Biochemist: The target is an SMI1/KNR4 family protein from Pasteurellaceae.

Target sequence: MKQFVEEMIQLGAIIKPAKEDEIVQVENTLGFSFSSEYKDYLLHFGVISYDAVEVYGLGVPESSYLNILNFIASRKEEGISLPLNSIPLSEIGDGQYYLYNNESKKILIWSSATETILEEKQISLEAFLKALFS

Starting minibinder sequence: GEIFLRDLKELFGMSDDEFEVVRALFYDFMARQPGLEGLSPRDARITMEGYRRQFVRELHRVLPALRAAQ

Backbone model:
């Protein structure tokens, strides 16, 4: 992840690396632990914003539309819950999102409209993020 | 609105002067978009997410150009 974050900074991407105490606090709020690769993402990037692609995370205020707690809370207000152990990664469009599942360590394509998993991808988080920005 | 703009100010590290320019651009951009009348709360959210994504894409081009002009 370290070399990848340096490459994204050189491209002009905005990142806001999260602190470990923020990560622990959010795990406690959510009631599940993050995988090592998702923690690595949060520590090195926090969030990513570049061109037309945005990746949710931490390191930004809880009020931010890029904050994973905000994402989860706003959908919960509509009666919509993410799959268990899942965290939002990026918006696809038309109410569909890439999610990361901290238990299976898979990338999910999820529809908020039907509340169903449309696809599961077995790919590392770093490889997936690199593909999003290629 | 104003919450989204404040989040962008912090995210992009805007000066107060840059923020006032971006605020004006945002309201001009939003004035050109179809309204949300008749949409369910869910569809309005999805539509607004699309508008915000489009604006952020523009901001990634506009803000560096604004800074280069200084």
């Amino acid at each position: 992840m370290k070399q990848f974050v340096e490459e994204m900074i050189q491209l002009g991407a905005i990142i806001k690396p999260a602190k470990e105490d923020e990560i622990v606090q959010v795990e406690n709020t959510l009631g599940f632990s993050f995988s090592s690769e998702y923690k690595d993402y949060l520590l090195h990037f926090g969030v990513i914003s570049y061109d037309a692609v945005e990746v949710y995370g931490l390191g930004v205020p809880e009020s931010s539309y890029l904050n994973i707690l905000n994402f989860i809370a706003s959908r919960k207000e509509e009666g919509i819950s993410l799959p268990l152990n899942s965290i939002p990664l990026s918006e696809i469009g038309d109410g569909q999102y890439y999610l990361y599942n901290n238990e299976s360590k898979k990338i999910l394509i999820w529809s908020s409209a039907t509340e169903t998993i449309l696809e599961e991808k077995q790919i590392s988080l770093e490889a997936f993020l690199k593909a999003l920005f290629s | 609105g104003e919450i989204f703009l404040r989040d962008l100010k912090e995210l992009f590290g805007m000066s107060d002067d840059e923020f006032e320019v971006v605020r004006a651009l945002f309201y001009d951009f939003m004035a050109r978009q179809p309204g949300l009348e008749g949409l369910s709360p869910r569809d309005a959210r999805i539509t607004m997410e699309g508008y915000r994504r489009q604006f952020v894409r523009e901001l990634h081009r506009v803000l560096p150009a604004l800074r280069a002009a200084q």

Structural biologist: Every structure and outcome here is computed, with no binding measurements behind it.

Biochemist: What does R42L, in the binder's third helix, do?

Structural biologist: It gives a predicted gain and becomes the baseline. Arg42 only grazes the target's Glu78 and Ala113, whereas leucine settles against Ala113, which suggests that a nonpolar side chain suits this loop. Hydrogen bonds also appear from binder Asp7 to the target's Tyr65 backbone and from binder Arg45 to target Ser112.

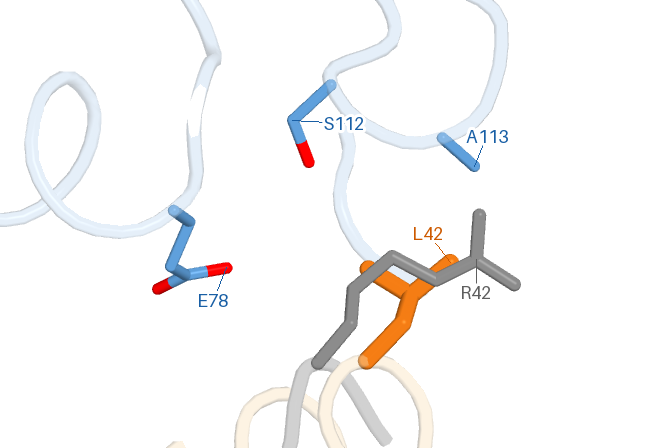
R42L near target Glu78, Ser112 and Ala113, with the old side chain gray, the new one orange and target residues blue. Here and below, any dashes link polar atoms that lie close in one sampled model; the discussion ignores those that don't recur across predictions.

Biochemist: And R45Q, a turn along that helix?

Structural biologist: That design is a poorer predicted binder, so Arg45 stays. The arginine lies against the target's Arg75 despite their like charges, forms a salt bridge with Glu78, and hydrogen-bonds to Tyr97 and Ser112. Glutamine merely brushes Arg75 and Glu78, probably lacking the reach and charge for that network.

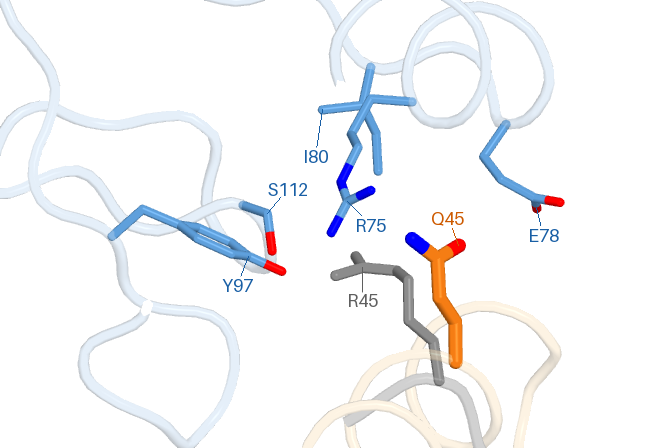
R45Q with target Arg75, Glu78, Tyr97 and Ser112.

Biochemist: How does L8I fare in the first helix?

Structural biologist: It is predicted to be neutral, and the baseline keeps Leu8. Leucine rests on target Tyr65, while isoleucine, branched nearer the backbone, hardly reaches it. Close packing here seems to matter little.

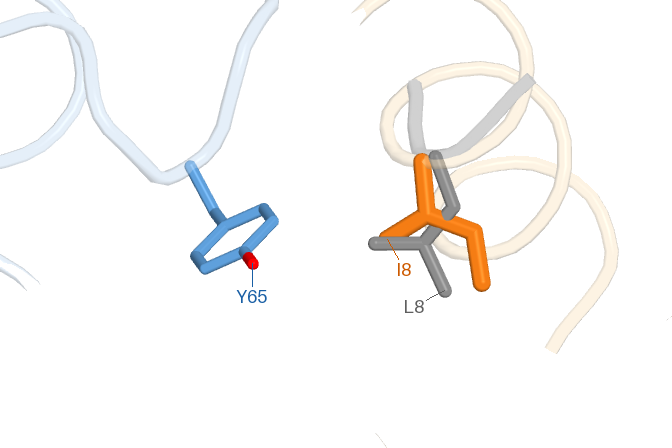
L8I beside target Tyr65.

Biochemist: What about R45A?

Structural biologist: A large predicted loss, so it is dropped. Alanine makes no lasting contact with the target, giving up the salt bridge to Glu78, the packing and the hydrogen bonds to Tyr97 and Ser112. This points to binder Arg45 as an anchor.

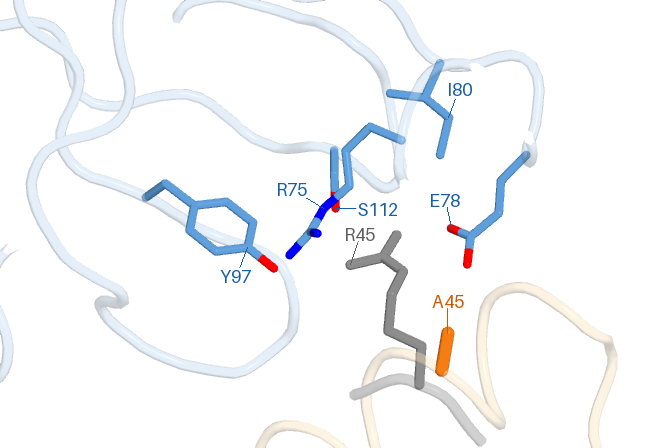
R45A with target Arg75, Glu78, Tyr97 and Ser112.

Biochemist: What happens with F12A, in the first helix?

Structural biologist: It is inferior to the baseline by the score, and Phe12 remains. The ring packs against Ile14 in a target loop, which alanine scarcely touches. The likely cost is less buried hydrophobic surface.

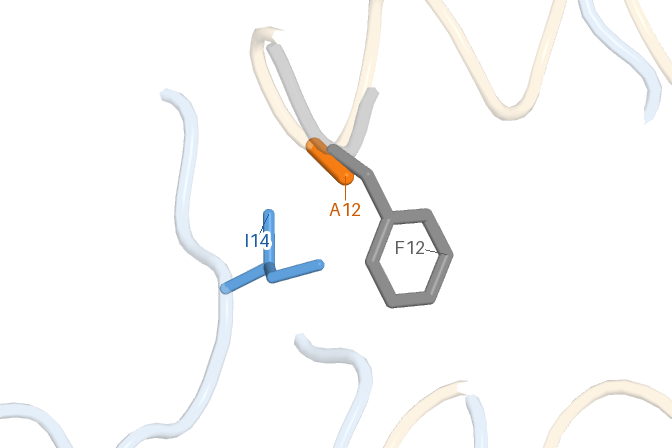
F12A beside target Ile14.

Biochemist: And H60Y, in the third helix?

Structural biologist: The mutation is predicted to be deleterious and is not kept. His60 nestles among the target's Ile14, Ser49, Tyr50 and Asp51, with a hydrogen bond to Ser49. Tyrosine retains that bond and adds others to the Ser49 and Tyr50 backbone, but stops packing against Ile14 and Ser49. Binder Asp7 also loses its hold on target Tyr65, and binder Arg45 its bond to Ser112. The new hydrogen bonds apparently do not make up for the altered fit.

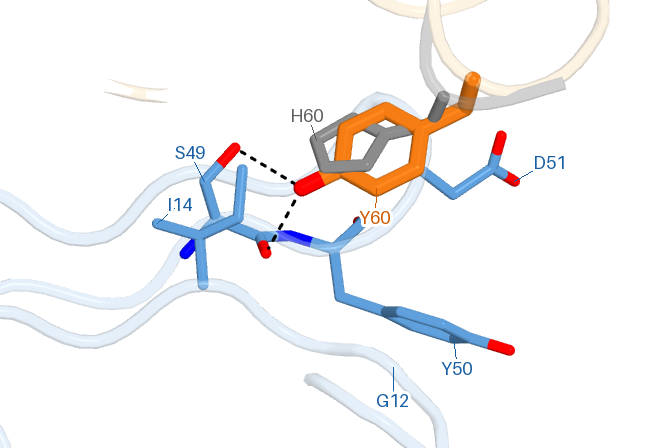
H60Y with target Ile14, Ser49, Tyr50 and Asp51.

Biochemist: What does L11F do in the first helix?

Structural biologist: It makes a better predicted binder and joins R42L in the baseline. Leu11 contacts the target's Ile14, Lys16 and Leu66. Phenylalanine keeps these, extends to Val47, Ser49 and Val60, and hydrogen-bonds through its backbone to Lys16. The larger ring probably fills this mostly hydrophobic patch more completely. Elsewhere, binder Asp7 trades target Ser64 and Tyr65 for a hydrogen bond to Ser63, while binder Glu49 and Arg52 gain packing against target Tyr97 and Tyr65, respectively.

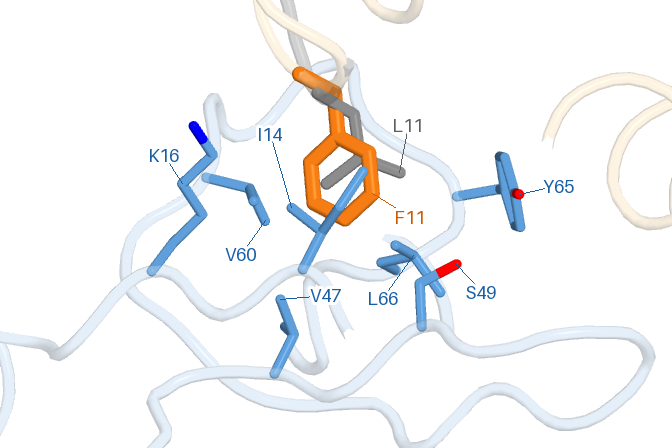
L11F among target Ile14, Lys16, Val47, Ser49, Val60 and Leu66.

Biochemist: How about H60R?

Structural biologist: It is far inferior by the score, so His60 stays. Histidine fits against target Ile14 and the stretch from Ser49 to Asp51, but the arginine design yields no reliable binding arrangement. A long, charged chain may not suit that space, though there are no trustworthy contacts to show why.

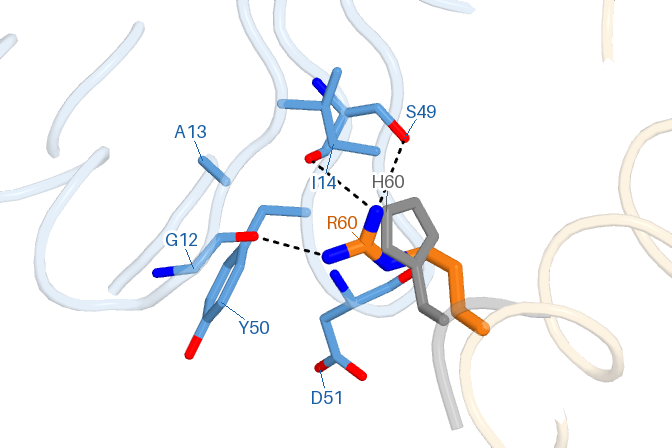
R60 in the H60R design, with target Ile14, Ser49, Tyr50 and Asp51.

Biochemist: And R52M, in the third helix?

Structural biologist: The predicted loss is large, and the baseline stands. Arg52 lies against target Tyr65, whereas methionine finds no stable partner. Binder Glu49 also loses its packing with target Glu91 and Tyr97, and binder Arg45 its bond to Ser112. Arginine's flat, charged tip often pairs well with aromatic rings, and here it may also steady the neighbouring contacts.

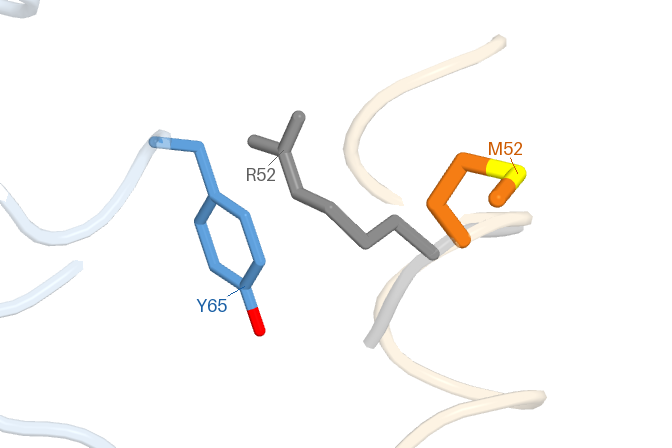
R52M beside target Tyr65.

Biochemist: What comes of reversing a charge with R45E?

Structural biologist: It is predicted to be strongly deleterious and is discarded. Glutamate forms a salt bridge with target Arg75, but now faces a like charge in Glu78 and lacks arginine's bonds to Tyr97 and Ser112. The new ion pair seems a poor exchange for that network, even with binder Leu42 gaining contact with target Ile80.

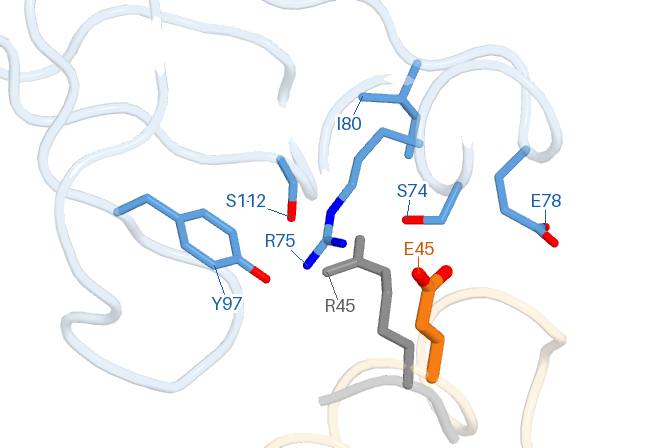
R45E with target Arg75, Glu78, Ile80, Tyr97 and Ser112.

Biochemist: What about R57M, further along the third helix?

Structural biologist: It is about level by the score, so Arg57 is retained. Both side chains lean on the target's Asp51 and Ala52, suggesting that packing against this loop does not require a positive charge.

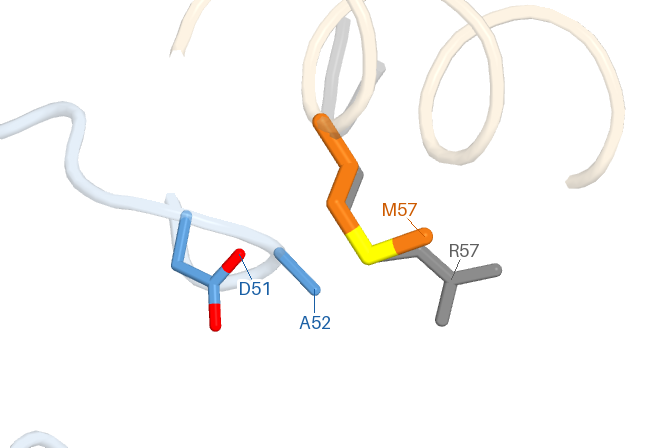
R57M with target Asp51 and Ala52.

Biochemist: And R57E?

Structural biologist: That brings a predicted loss and is left out. Glutamate preserves the same packing but puts a negative charge near target Asp51, so repulsion is a plausible cause. Binder Arg45 also loses its bond to target Ser112, and binder Glu49 its packing with Tyr97.

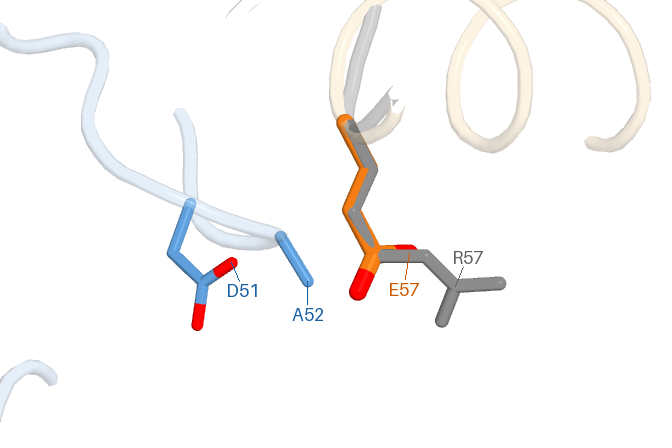
R57E with target Asp51 and Ala52.

Biochemist: How does F12L turn out?

Structural biologist: It is a much poorer predicted binder, and Phe12 stays. Like alanine, leucine only skims target Ile14, so being hydrophobic appears insufficient without the ring's reach. Among other shifts, binder Phe11 loses its backbone bond to target Lys16, and a new salt bridge from binder Arg52 to target Glu91 does not rescue the design.

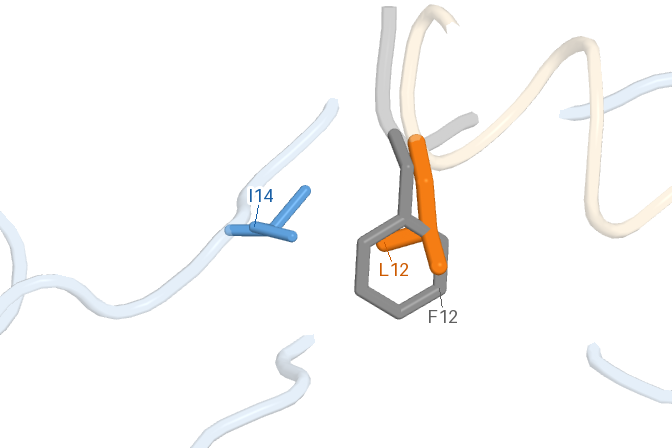
F12L beside target Ile14.

Biochemist: What does D7H do in the first helix?

Structural biologist: It causes a large predicted loss, leaving the baseline unchanged. Asp7 hydrogen-bonds to target Ser63, while histidine bonds to Ser64 and rests against Tyr65. Binder Glu49 also loses its packing with target Tyr97. A small acidic residue may suit this loop better, but the contacts do not explain the size of the effect.

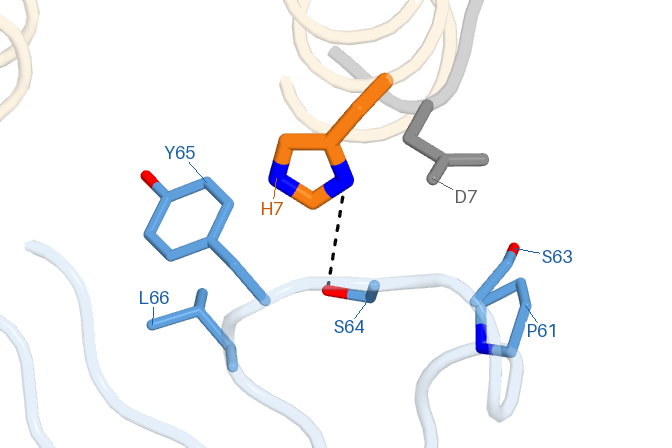
D7H with target Ser63, Ser64 and Tyr65.

Biochemist: And R52K?

Structural biologist: This design is far inferior by the score and is set aside. Lysine keeps the charge but loses arginine's contact with target Tyr65 and finds no steady replacement. Binder Arg45 and Glu49 suffer the same losses as with methionine. Together, these mutations imply that arginine's guanidinium group supplies something that charge or a long chain alone cannot.

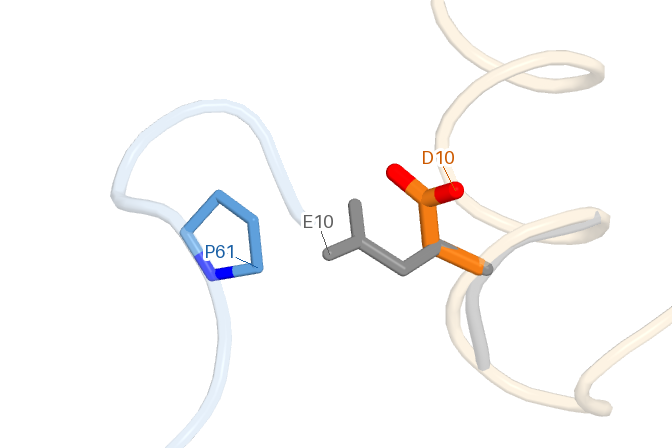
R52K beside target Tyr65.

Biochemist: What about E10D, in the first helix?

Structural biologist: There is no clear predicted change, and Glu10 remains. Glutamate makes only glancing contact with target Lys16 and Pro61, and the shorter aspartate only with Lys16, so there is probably little to lose.

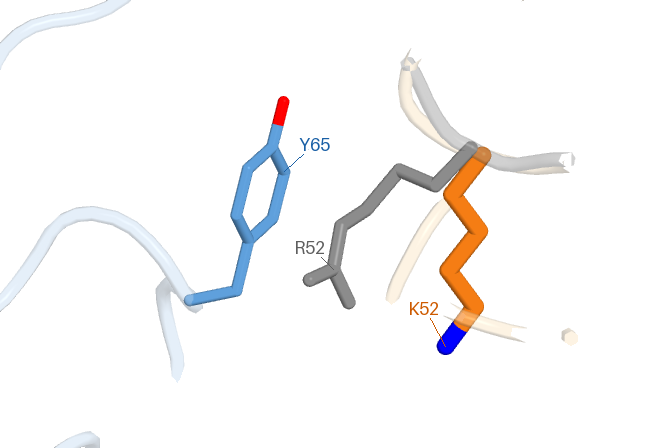
E10D near target Pro61.

Biochemist: How does F4M fare, earlier in that helix?

Structural biologist: It is predicted to be neutral and is not adopted. Phe4 sits against target Tyr65, which methionine just brushes. As at binder position 8, looser packing seems tolerable.

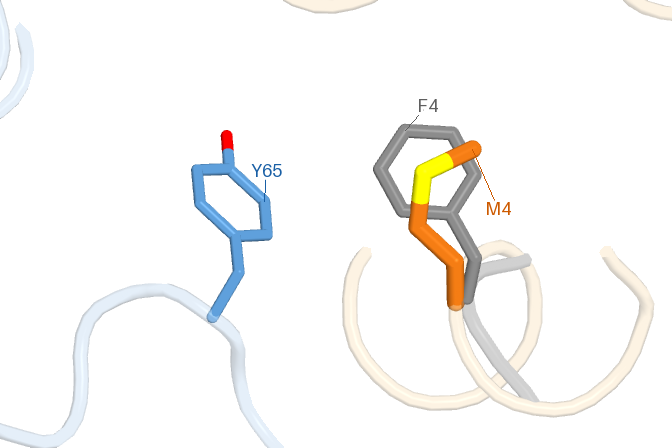
F4M beside target Tyr65.

Biochemist: And V56Y, in the third helix?

Structural biologist: It is a far poorer predicted binder, so Val56 stays. Valine lightly touches the target's Ser49, Asp51, Glu54 and Tyr65, while tyrosine presses against Glu54, Tyr65 and Leu66. However, binder Leu42 leaves target Ala113, and binder Arg45 exchanges its packing against Arg75 and Glu78 for contact with Ser74 and a salt bridge to Glu77. The bulky ring may displace the helix, gaining local contact at the expense of the fit further along.

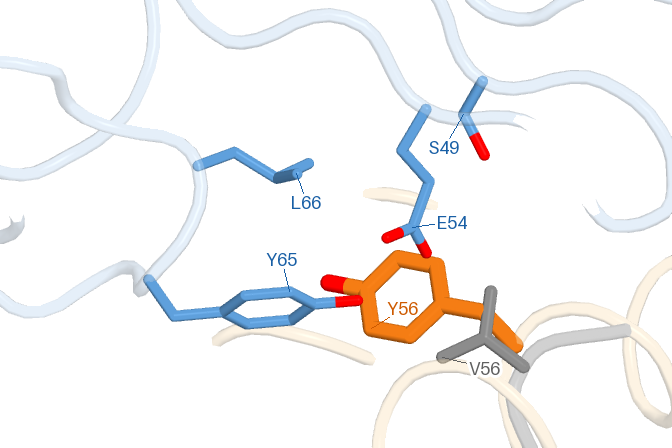
V56Y with target Ser49, Glu54, Tyr65 and Leu66.

Biochemist: Which design is best overall?

Structural biologist: The one carrying R42L and L11F. It is a better predicted binder than the start, and its interface is modelled with confidence.

Final sequence: GEIFLRDLKEFFGMSDDEFEVVRALFYDFMARQPGLEGLSPLDARITMEGYRRQFVRELHRVLPALRAAQ

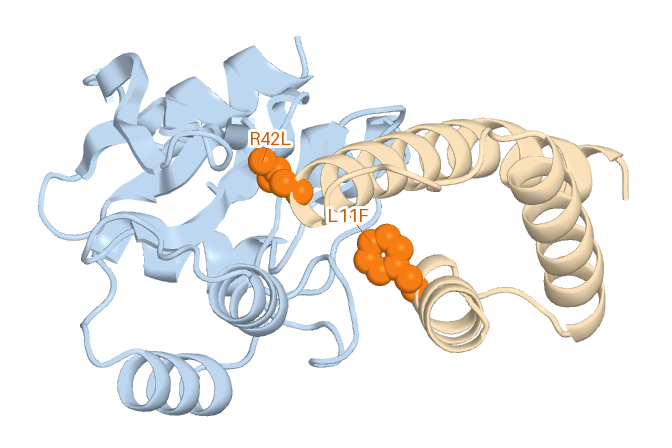
The final complex, with the target pale blue, the binder pale orange and the side chains from L11F and R42L as orange spheres.

Biochemist: So what does this target want from a binder?

Structural biologist: On the binder's first helix, the predictions favor aromatic rings at 11 and 12, with Phe11 filling the target patch around Ile14, Val47, Val60 and Leu66, and Phe12 covering Ile14. They also prefer Asp7, bonded to target Ser63, over histidine.

On the third helix, they favor nonpolar Leu42 against target Ala113, Arg45 for its network with target Glu78, Tyr97 and Ser112, Arg52 against target Tyr65, and compact His60 beside target Ser49. Binder Ile46 contacts target Asp94 and Gly95, and binder Glu49 and Arg53 form salt bridges with target Arg75 and Glu91, respectively, though no mutation tests them.

Binder positions 4, 8 and 10 tolerate the conservative changes tried, and 57 accepts methionine. The predictions argue against shrinking Phe12, replacing Arg45, Arg52 or His60, placing a negative charge at 45 or 57, or putting a ring as bulky as tyrosine at 56.